# Fitting a minibinder to the N-terminal domain of YhcG

An oily patch rewards a partner for burying it, but the polar groups around its edge must still find hydrogen bonds or stay in water. The site on this bacterial YhcG N-terminal domain-containing protein posed that problem to a 72-residue minibinder: aromatic and aliphatic side chains lay beside loops bearing charges and exposed backbone. All structures and outcomes here were computed rather than measured, with each effect judged by comparing modelled interfaces.

Target sequence: MDNEALLLPTDYGQWLADIKGRVLAARQKAALAANTELIALYWHIGRDILERQAVQGWGSKVIDRLGRDLREAFPEMKGFSRANLLYMRAFAEAWSDFEIVQQLVGQLPWGHNVLLFTRVKD

Starting binder: MEKILKQEVKFAERHKDNMTPEQYKTFKSMVDELQKLPDSPESDKLLFEAQVFRLQFNAENEDLTENEDELQ

The predicted pose of the binder on its target:
């Protein structure tokens, strides 16, 4: 029994569904990875601000300049407002051990309780 | 914990009209539970989750949060 001609429409539908499922899964995995990397980035920025203000005596104006310079360098990225940079500093102050941060980020229920950074892909 | 939690309560109220119902329900429930919990590994994890939520919200709603620098 030759099934190639009879199975093409049926096999195509199943094959397309499989491909769509694999694309969706890859997008979800990439979004979760991007969220994890963005949280780690925000922590490191906050840590750097803390150290420079505490150790090197940088004033509050450095946060304004950093925000402007980051937005100029990466105009497609969001999250570098002055308010969010100040919150990154508070975040890193609250969580001073990066190994703990990495553990907690890996435990977040990204699809249930926490928003995904899907707009970063635009 | 108490100082940080007060800031998160203020954030929820300041932005509740700009959150979707699901965003507000999620964030408000985290903050309400934190107010009832003693300091513990469980409350630390929930606080971390709430702070990550805020980082994400600020990033997605940058125009709305630009004036918060006066609240530092």
């Amino acid at each position: 029994m030759d099934n190639e001609a009879l199975l093409l429409p049926t096999d195509y539908g199943q094959w397309l569904a499989d491909i769509k499922g694999r694309v969706l899964a890859a997008r979800q995995k990439a979004a979760l990875a991007a969220n994890t990397e963005l949280i780690a980035l925000y922590w490191h920025i906050g840590r750097d601000i803390l150290e420079r203000q505490a150790v090197q005596g940088w004033g509050s104006k450095v946060i304004d300049r950093l925000g402007r310079d980051l937005r100029e360098a990466f105009p497609e990225m969001k999250g570098f407002s002055r308010a969010n940079l100040l919150y990154m500093r508070a975040f890193a102050e609250a969580w001073s051990d990066f190994e703990i941060v990495q553990q907690l980020v890996g435990q977040l229920p990204w699809g249930h309780n926490v928003l995904l950074f899907t707009r970063v892909k635009d | 914990m108490e100082k940080i939690l007060k800031q998160e309560v203020k954030f929820a109220e300041r932005h509740k009209d700009n959150m979707t119902p699901e965003q507000y329900k999620t964030f408000k429930s985290m903050v309400d539970e934190l107010q009832k919990l003693p300091d513990s590994p469980e409350s630390d994890k929930l606080l971390f989750e709430a702070q990550v939520f805020r980082l994400q919200f600020n990033a997605e709603n940058e125009d709305l949060t630009e004036n918060e620098d006066e609240l530092q």

The binder initially met the target mainly through its third helix. Its Phe48 sat among the target's Phe91, Trp95, Val101, Leu104, Val105 and Leu108, while its Val52 and Leu55 extended the nonpolar contact toward the target's Ile39, Tyr42, Tyr87 and Met88. An acidic tail followed the helix. Each mutant was made from the running best and compared with it.

## Methionine in place of Gln51, phenylalanine in place of Leu71

With methionine at position 51 in the third helix and phenylalanine at position 71 in the tail, predicted binding was improved. Gln51 had rested against the target's Tyr87 and Phe91 and formed a hydrogen bond with Trp95. Methionine gave up that bond but kept the packing, offering a flexible, nonpolar chain to the aromatic rings.

Leu71 had made no lasting contact, whereas Phe71 lay against the target's Tyr87 and Ala90 and bonded to Arg89 through its backbone. The binder's Gln72 also gained a backbone hydrogen bond to Arg89, and its Glu62 bonded to the backbone of the target's Phe80. Better nonpolar matching and an anchored tail were both plausible causes, but neither change was tested alone. Both were carried forward in the new running best.

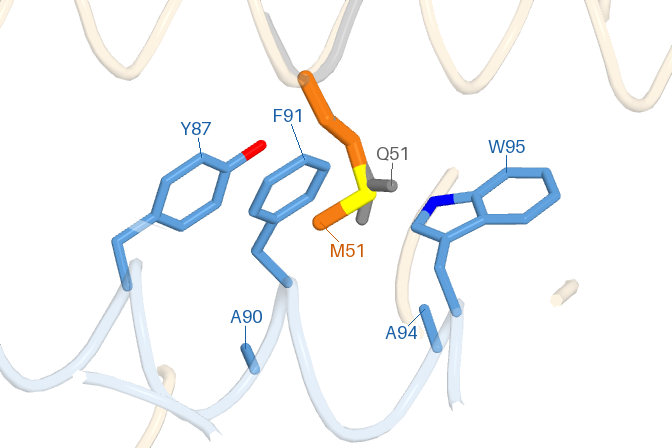
Methionine (orange) in place of Gln51 (gray), with the target's Tyr87, Ala90, Phe91, Ala94 and Trp95 in blue. Here and below, any dashes link polar atoms that lie close in one sampled model; the text goes by what most predictions agree on, which may be fewer bonds.

## Glutamate in place of Asp69

Glutamate at tail position 69 sharply reduced predicted binding. Asp69 had formed a salt bridge with the target's Arg82; the mutant could not be placed reliably on the target at all. Glutamate keeps the charge but carries it one methylene farther out, so the difficulty may have lain in reach or in the shape of the tail. Aspartate was retained.

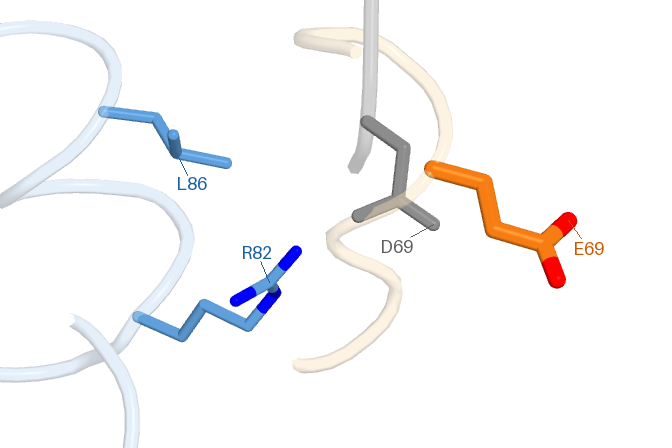
Glutamate in place of Asp69, near the target's Arg82 and Leu86.

## Aspartate in place of Glu70

Computed binding fell steeply when the neighboring Glu70 was shortened to aspartate. The glutamate had no persistent contact with the target, and the mutant's placement was uncertain, so contacts offered no explanation. The change was dropped.

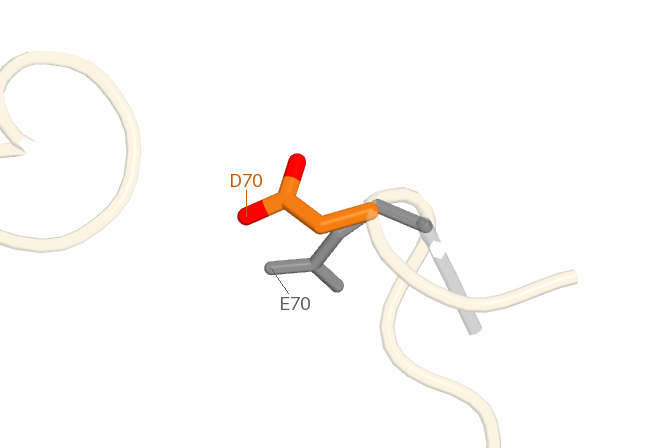
Aspartate in place of Glu70, with no target residue close enough to be drawn.

## Tyrosine in place of Glu66

A mutant with tyrosine at tail position 66 was expected to be a much weaker binder. Glu66 had only brushed the target's Ser81, Arg82 and Ala83, and the tyrosine merely grazed Arg82. Farther off, the binder's Glu8 lost its hydrogen bond and packing with the target's Tyr87, and its Glu49 left Pro109. A bulky, neutral ring that found no surface to cover may have unsettled the wider fit. Glu66 stayed.

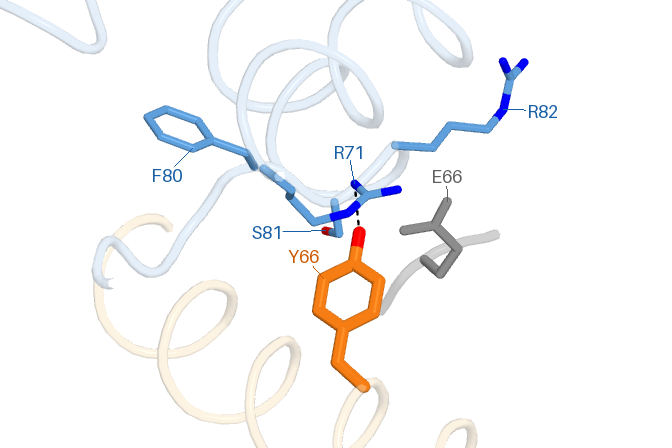
Tyrosine in place of Glu66, with the old binder laid onto the new pose beside the target's Arg71, Phe80, Ser81 and Arg82.

## Tryptophan in place of Asn61

Predicted affinity was far lower with tryptophan at position 61, just past the third helix. Asn61 had not engaged the target consistently, and no dependable complex emerged for the mutant. A large indole might have disturbed the exit from the helix, though the contacts could not show this. The running best stood.

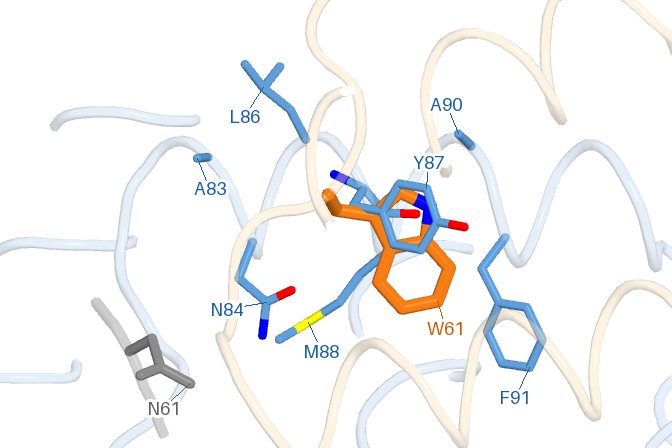
Tryptophan in place of Asn61, overlaid on the earlier pose near target residues including Asn84, Tyr87 and Met88.

## Asparagine in place of Thr26, threonine in place of Arg54

Asparagine at position 26 in the second helix, together with threonine at position 54 in the third, left predicted binding essentially unchanged. Thr26 had skimmed the target's His112 and Asn113, and asparagine made no regular contact. Thr54 packed against the target's Tyr87 as arginine had, suggesting that this contact needed neither length nor charge.

The binder's Phe71 gained contact with the target's Ala83 but lost its backbone bond to Arg89. Its Glu8 stopped packing against Tyr87, and its Gln56 lost a bond to the backbone of Leu115. Neither change was kept.

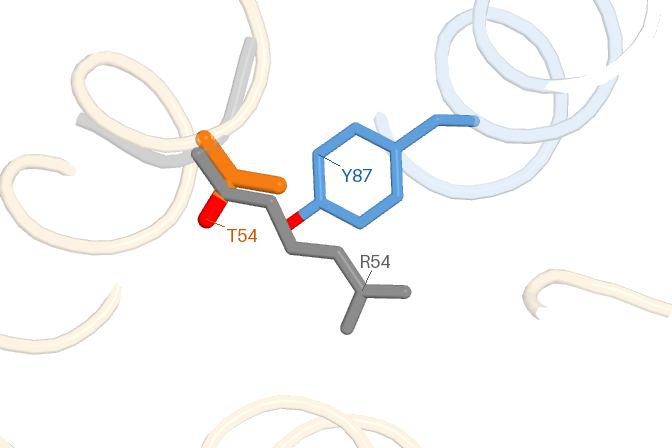
Threonine in place of Arg54, beside the target's Tyr87.

## Tyrosine in place of Phe48

Exchanging Phe48 in the third helix for tyrosine was predicted to diminish binding severely. The phenyl ring had occupied the target's hydrophobic pocket, bounded by Phe91, Trp95, Val101, Leu104, Val105 and Leu108, and the mutant gave no trustworthy pose. Tyrosine differs only by a hydroxyl, but burying that group requires both room and a hydrogen-bond partner. The pocket probably lacked one or both, and phenylalanine remained.

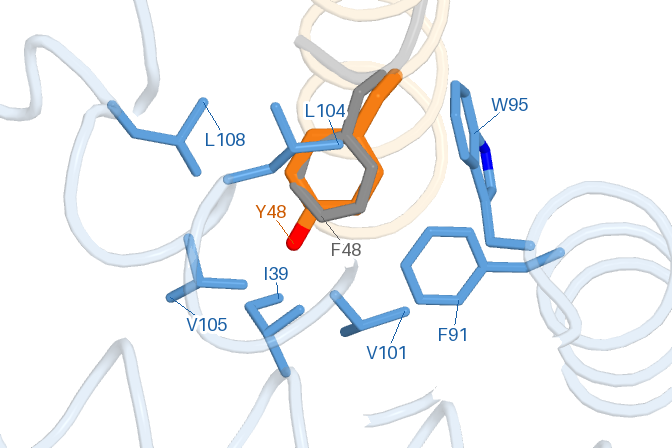
Tyrosine in place of Phe48, overlaid on the earlier pose among the target's Ile39, Phe91, Trp95, Val101, Leu104, Val105 and Leu108.

## Glutamine in place of Glu60, glutamate in place of Asp69

Computed binding went down a long way with glutamine at position 60, at the end of the third helix, and glutamate at position 69. Glu60 had lain against the target's Phe117, and Asp69 had paired with Arg82; the mutant's position was unresolved. Because Glu69 alone had already caused a large drop, the effect of neutralizing Glu60 remained unknown. Both changes were discarded.

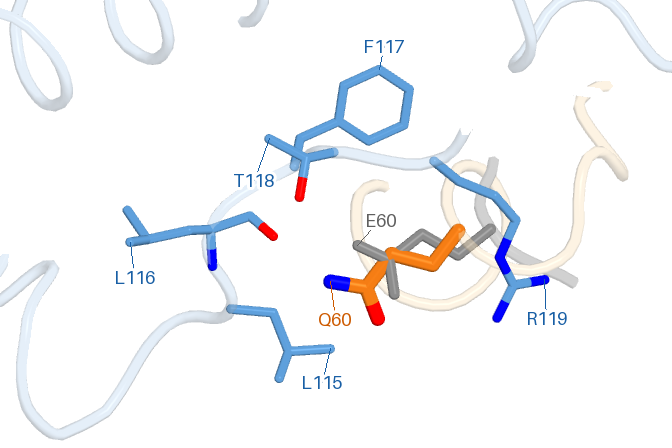
Glutamine in place of Glu60, overlaid on the earlier pose beside the target's Leu115 through Arg119.

## Arginine in place of Glu60

Arginine at position 60, introduced alone, greatly lowered predicted affinity. No credible pose replaced the one in which Glu60 touched the target's Phe117. The glutamate had also touched the target's Arg119 in the starting design, so reversing the charge may have brought repulsion into this region. Glu60 was kept.

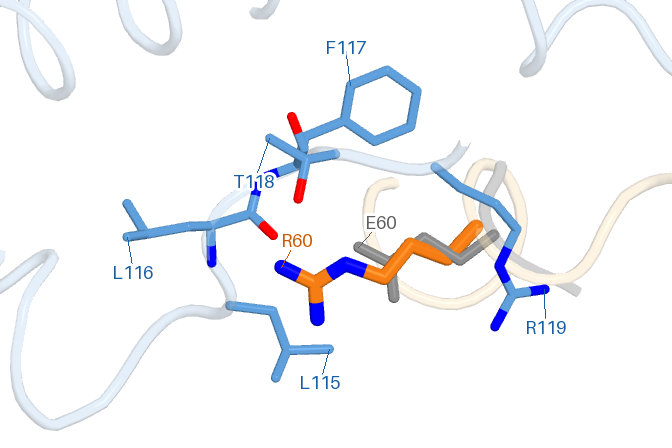
Arginine in place of Glu60, overlaid on the earlier pose near the target's Leu115 through Arg119.

## Glutamine in place of Arg54

Predicted affinity stayed about level with glutamine at position 54. Like arginine, it packed against the target's Tyr87, and it added a hydrogen bond there, while the binder's Glu8 lost its packing on that ring. The binder's Met51 and Phe53 gained contact with the target's Ala90 and Leu116, respectively, and its Gln56 switched its hydrogen bond from the backbone of Leu115 to that of Leu116.

As with threonine, the position appeared tolerant. A new hydrogen bond may bring little when it only replaces one to water. The running best kept arginine.

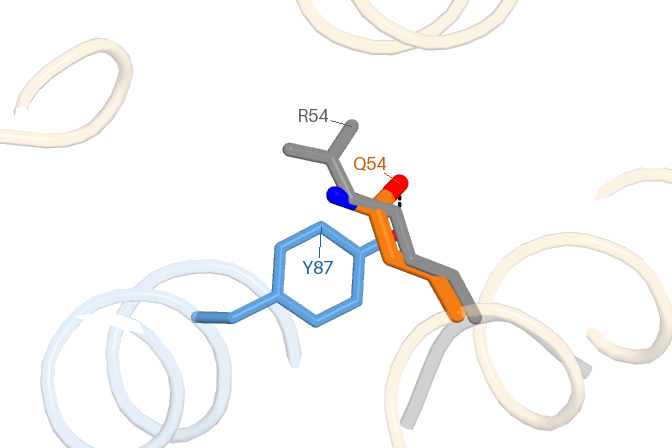
Glutamine in place of Arg54, next to the target's Tyr87.

## Aspartate in place of Glu68

Shortening Glu68 in the tail to aspartate was predicted to boost binding. Glutamate had lightly touched the target's Ala83 and Leu86, aspartate grazed only Ala83, and the salt bridge between the binder's Asp69 and the target's Arg82 disappeared. These contacts did not explain the gain, although the shorter side chain may have favored a better tail conformation.

The result also suggested that losing this salt bridge was not enough to account for the earlier effect of Glu69. Asp68 joined Met51 and Phe71 in the running best.

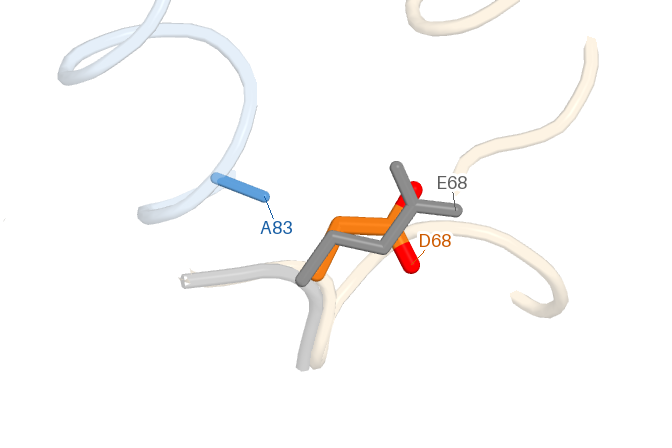
Aspartate in place of Glu68, near the target's Ala83.

## Glutamine in place of Glu49

Glutamine at position 49 in the third helix made no appreciable difference to computed binding. Glu49 had packed against the target's Leu108 and Pro109. Glutamine held only Leu108, and the binder's Gln56 lost contact with the target's Leu115. The charge seemed dispensable, as might be expected beside nonpolar partners. The change was not adopted.

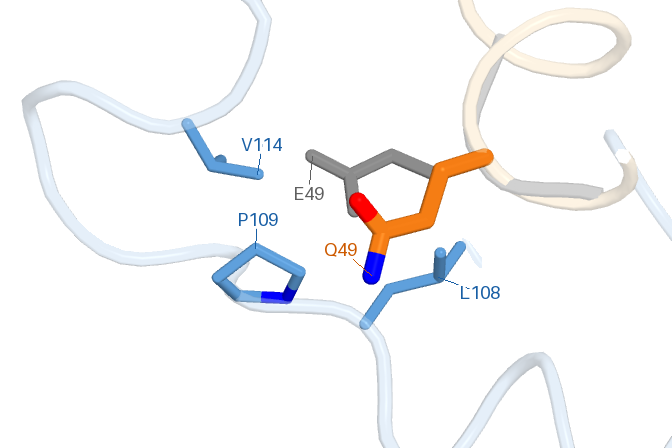
Glutamine in place of Glu49, with the target's Leu108, Pro109 and Val114.

## Arginine in place of Glu22, glutamine in place of Glu62

With arginine at position 22 in the second helix and glutamine at position 62 in the tail, predicted binding was heavily reduced. Glu22 had scarcely reached the target's His112, but Glu62 had packed against Lys78 and bonded to the backbone of Gly79 and Phe80. The mutant could not be positioned with confidence.

A carboxylate accepts hydrogen bonds from backbone NH groups more strongly than a neutral amide does, which made Gln62 a plausible cause. Arg22 could also have been responsible, however, and both glutamates were retained.

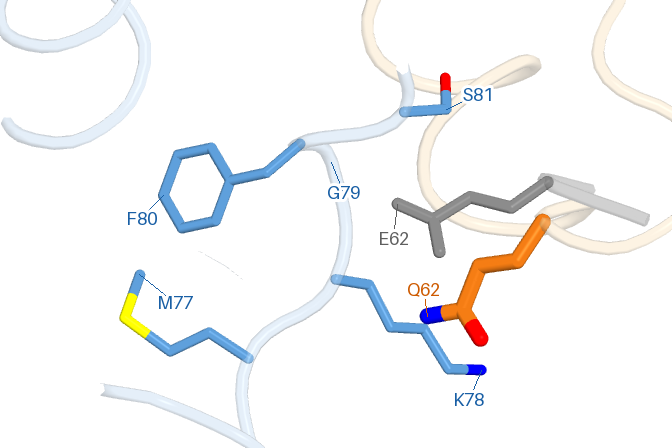
Glutamine in place of Glu62, overlaid on the earlier pose along the target's Met77 through Ser81.

## Tryptophan in place of Phe57

The mutant with tryptophan at position 57 in the third helix was expected to bind about as well as the running best. Phe57 had no stable contact, whereas the larger ring reached the target's Leu116. The binder's Thr20 also met the target's Arg119, and its Glu22 and Thr26 met Leu115. Meanwhile, its Gln56 left Leu115 and its Gln72 lost the backbone bond to Arg89. Gains and losses may have cancelled, and Phe57 stayed.

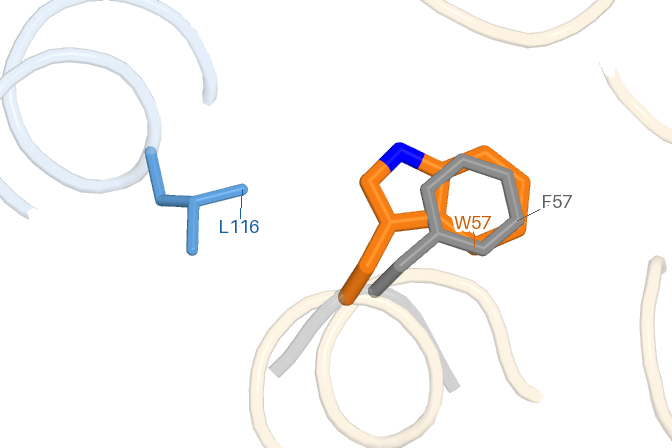
Tryptophan in place of Phe57, alongside the target's Leu116.

## Alanine in place of Leu47

Trimming Leu47 in the third helix to alanine sent computed binding sharply down. Leucine had rested on the target's Trp95, and the mutant had no well-defined place on the target. A methyl group probably covered too little of the indole, which also lined the pocket holding the binder's Phe48. Leucine was preserved.

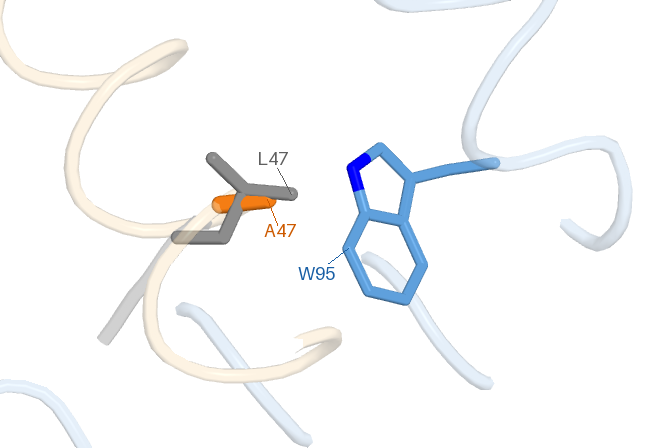
Alanine in place of Leu47, overlaid on the earlier pose by the target's Trp95.

## Phenylalanine in place of Gln56

Predicted binding was effectively unchanged by phenylalanine at position 56 in the third helix. Gln56 had packed against the target's Leu115 and Phe117. The ring kept Phe117, left Leu115 and reached Asn35, Leu38, Ile39, Tyr42 and Val114. This largely nonpolar setting seemed to accommodate it, but why the broader contact brought no benefit was unclear. Glutamine remained.

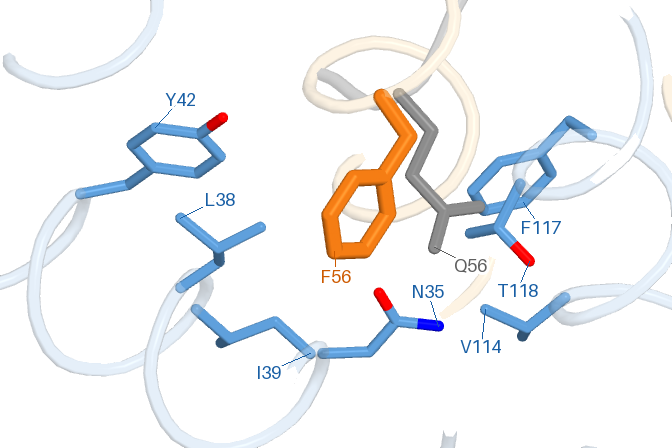
Phenylalanine in place of Gln56, amid the target's Asn35, Leu38, Ile39, Tyr42, Val114, Phe117 and Thr118.

## The resulting design

The best design overall carried Met51, Asp68 and Phe71. Its predicted affinity was far higher than that of the starting binder, and its interface was modelled with confidence.

Final binder: MEKILKQEVKFAERHKDNMTPEQYKTFKSMVDELQKLPDSPESDKLLFEAMVFRLQFNAENEDLTENDDEFQ

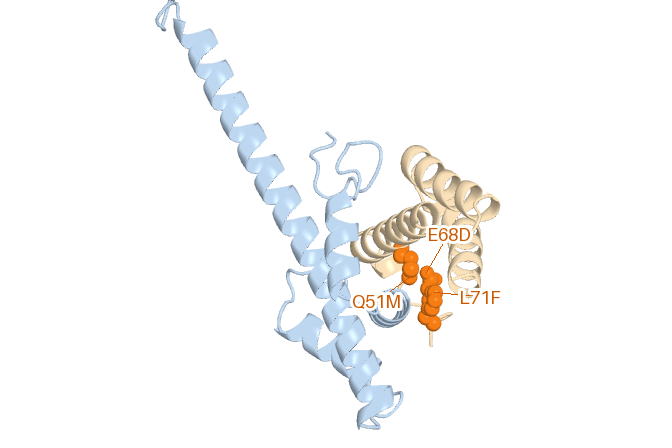
The final complex, with the target in pale blue, the binder in pale orange and the side chains that differ from the start as orange spheres.

## What the predictions favored at this site

The predictions favored a nonpolar face on the binder's third helix. Position 48 called for a phenyl ring without a hydroxyl, and position 47 for a side chain with leucine's bulk against the target's Trp95. The binder's Val52 and Leu55 completed this core, though neither was varied. Methionine at 51 and phenylalanine at 71, favored as a pair, both covered the target's Tyr87 and Ala90 in the final model.

Around that core, the predictions favored keeping acidic side chains. The binder's Glu60 formed a salt bridge with the target's Lys78 in the final model, and its Glu62 bonded to the adjacent backbone, although Glu62 was never changed alone. Length mattered in the tail, with aspartate preferred at 68 and 69 and glutamate at 70, for reasons the contacts left open.

Binder positions 49, 54, 56 and 57 tolerated the alternatives tried, without a predicted gain. The changes to avoid were a hydroxyl in the hydrophobic pocket, a small side chain at 47, arginine at 60, and large rings at 61 or 66. Even in the tail, where a residue might hardly touch the target, a single methylene could shift predicted binding.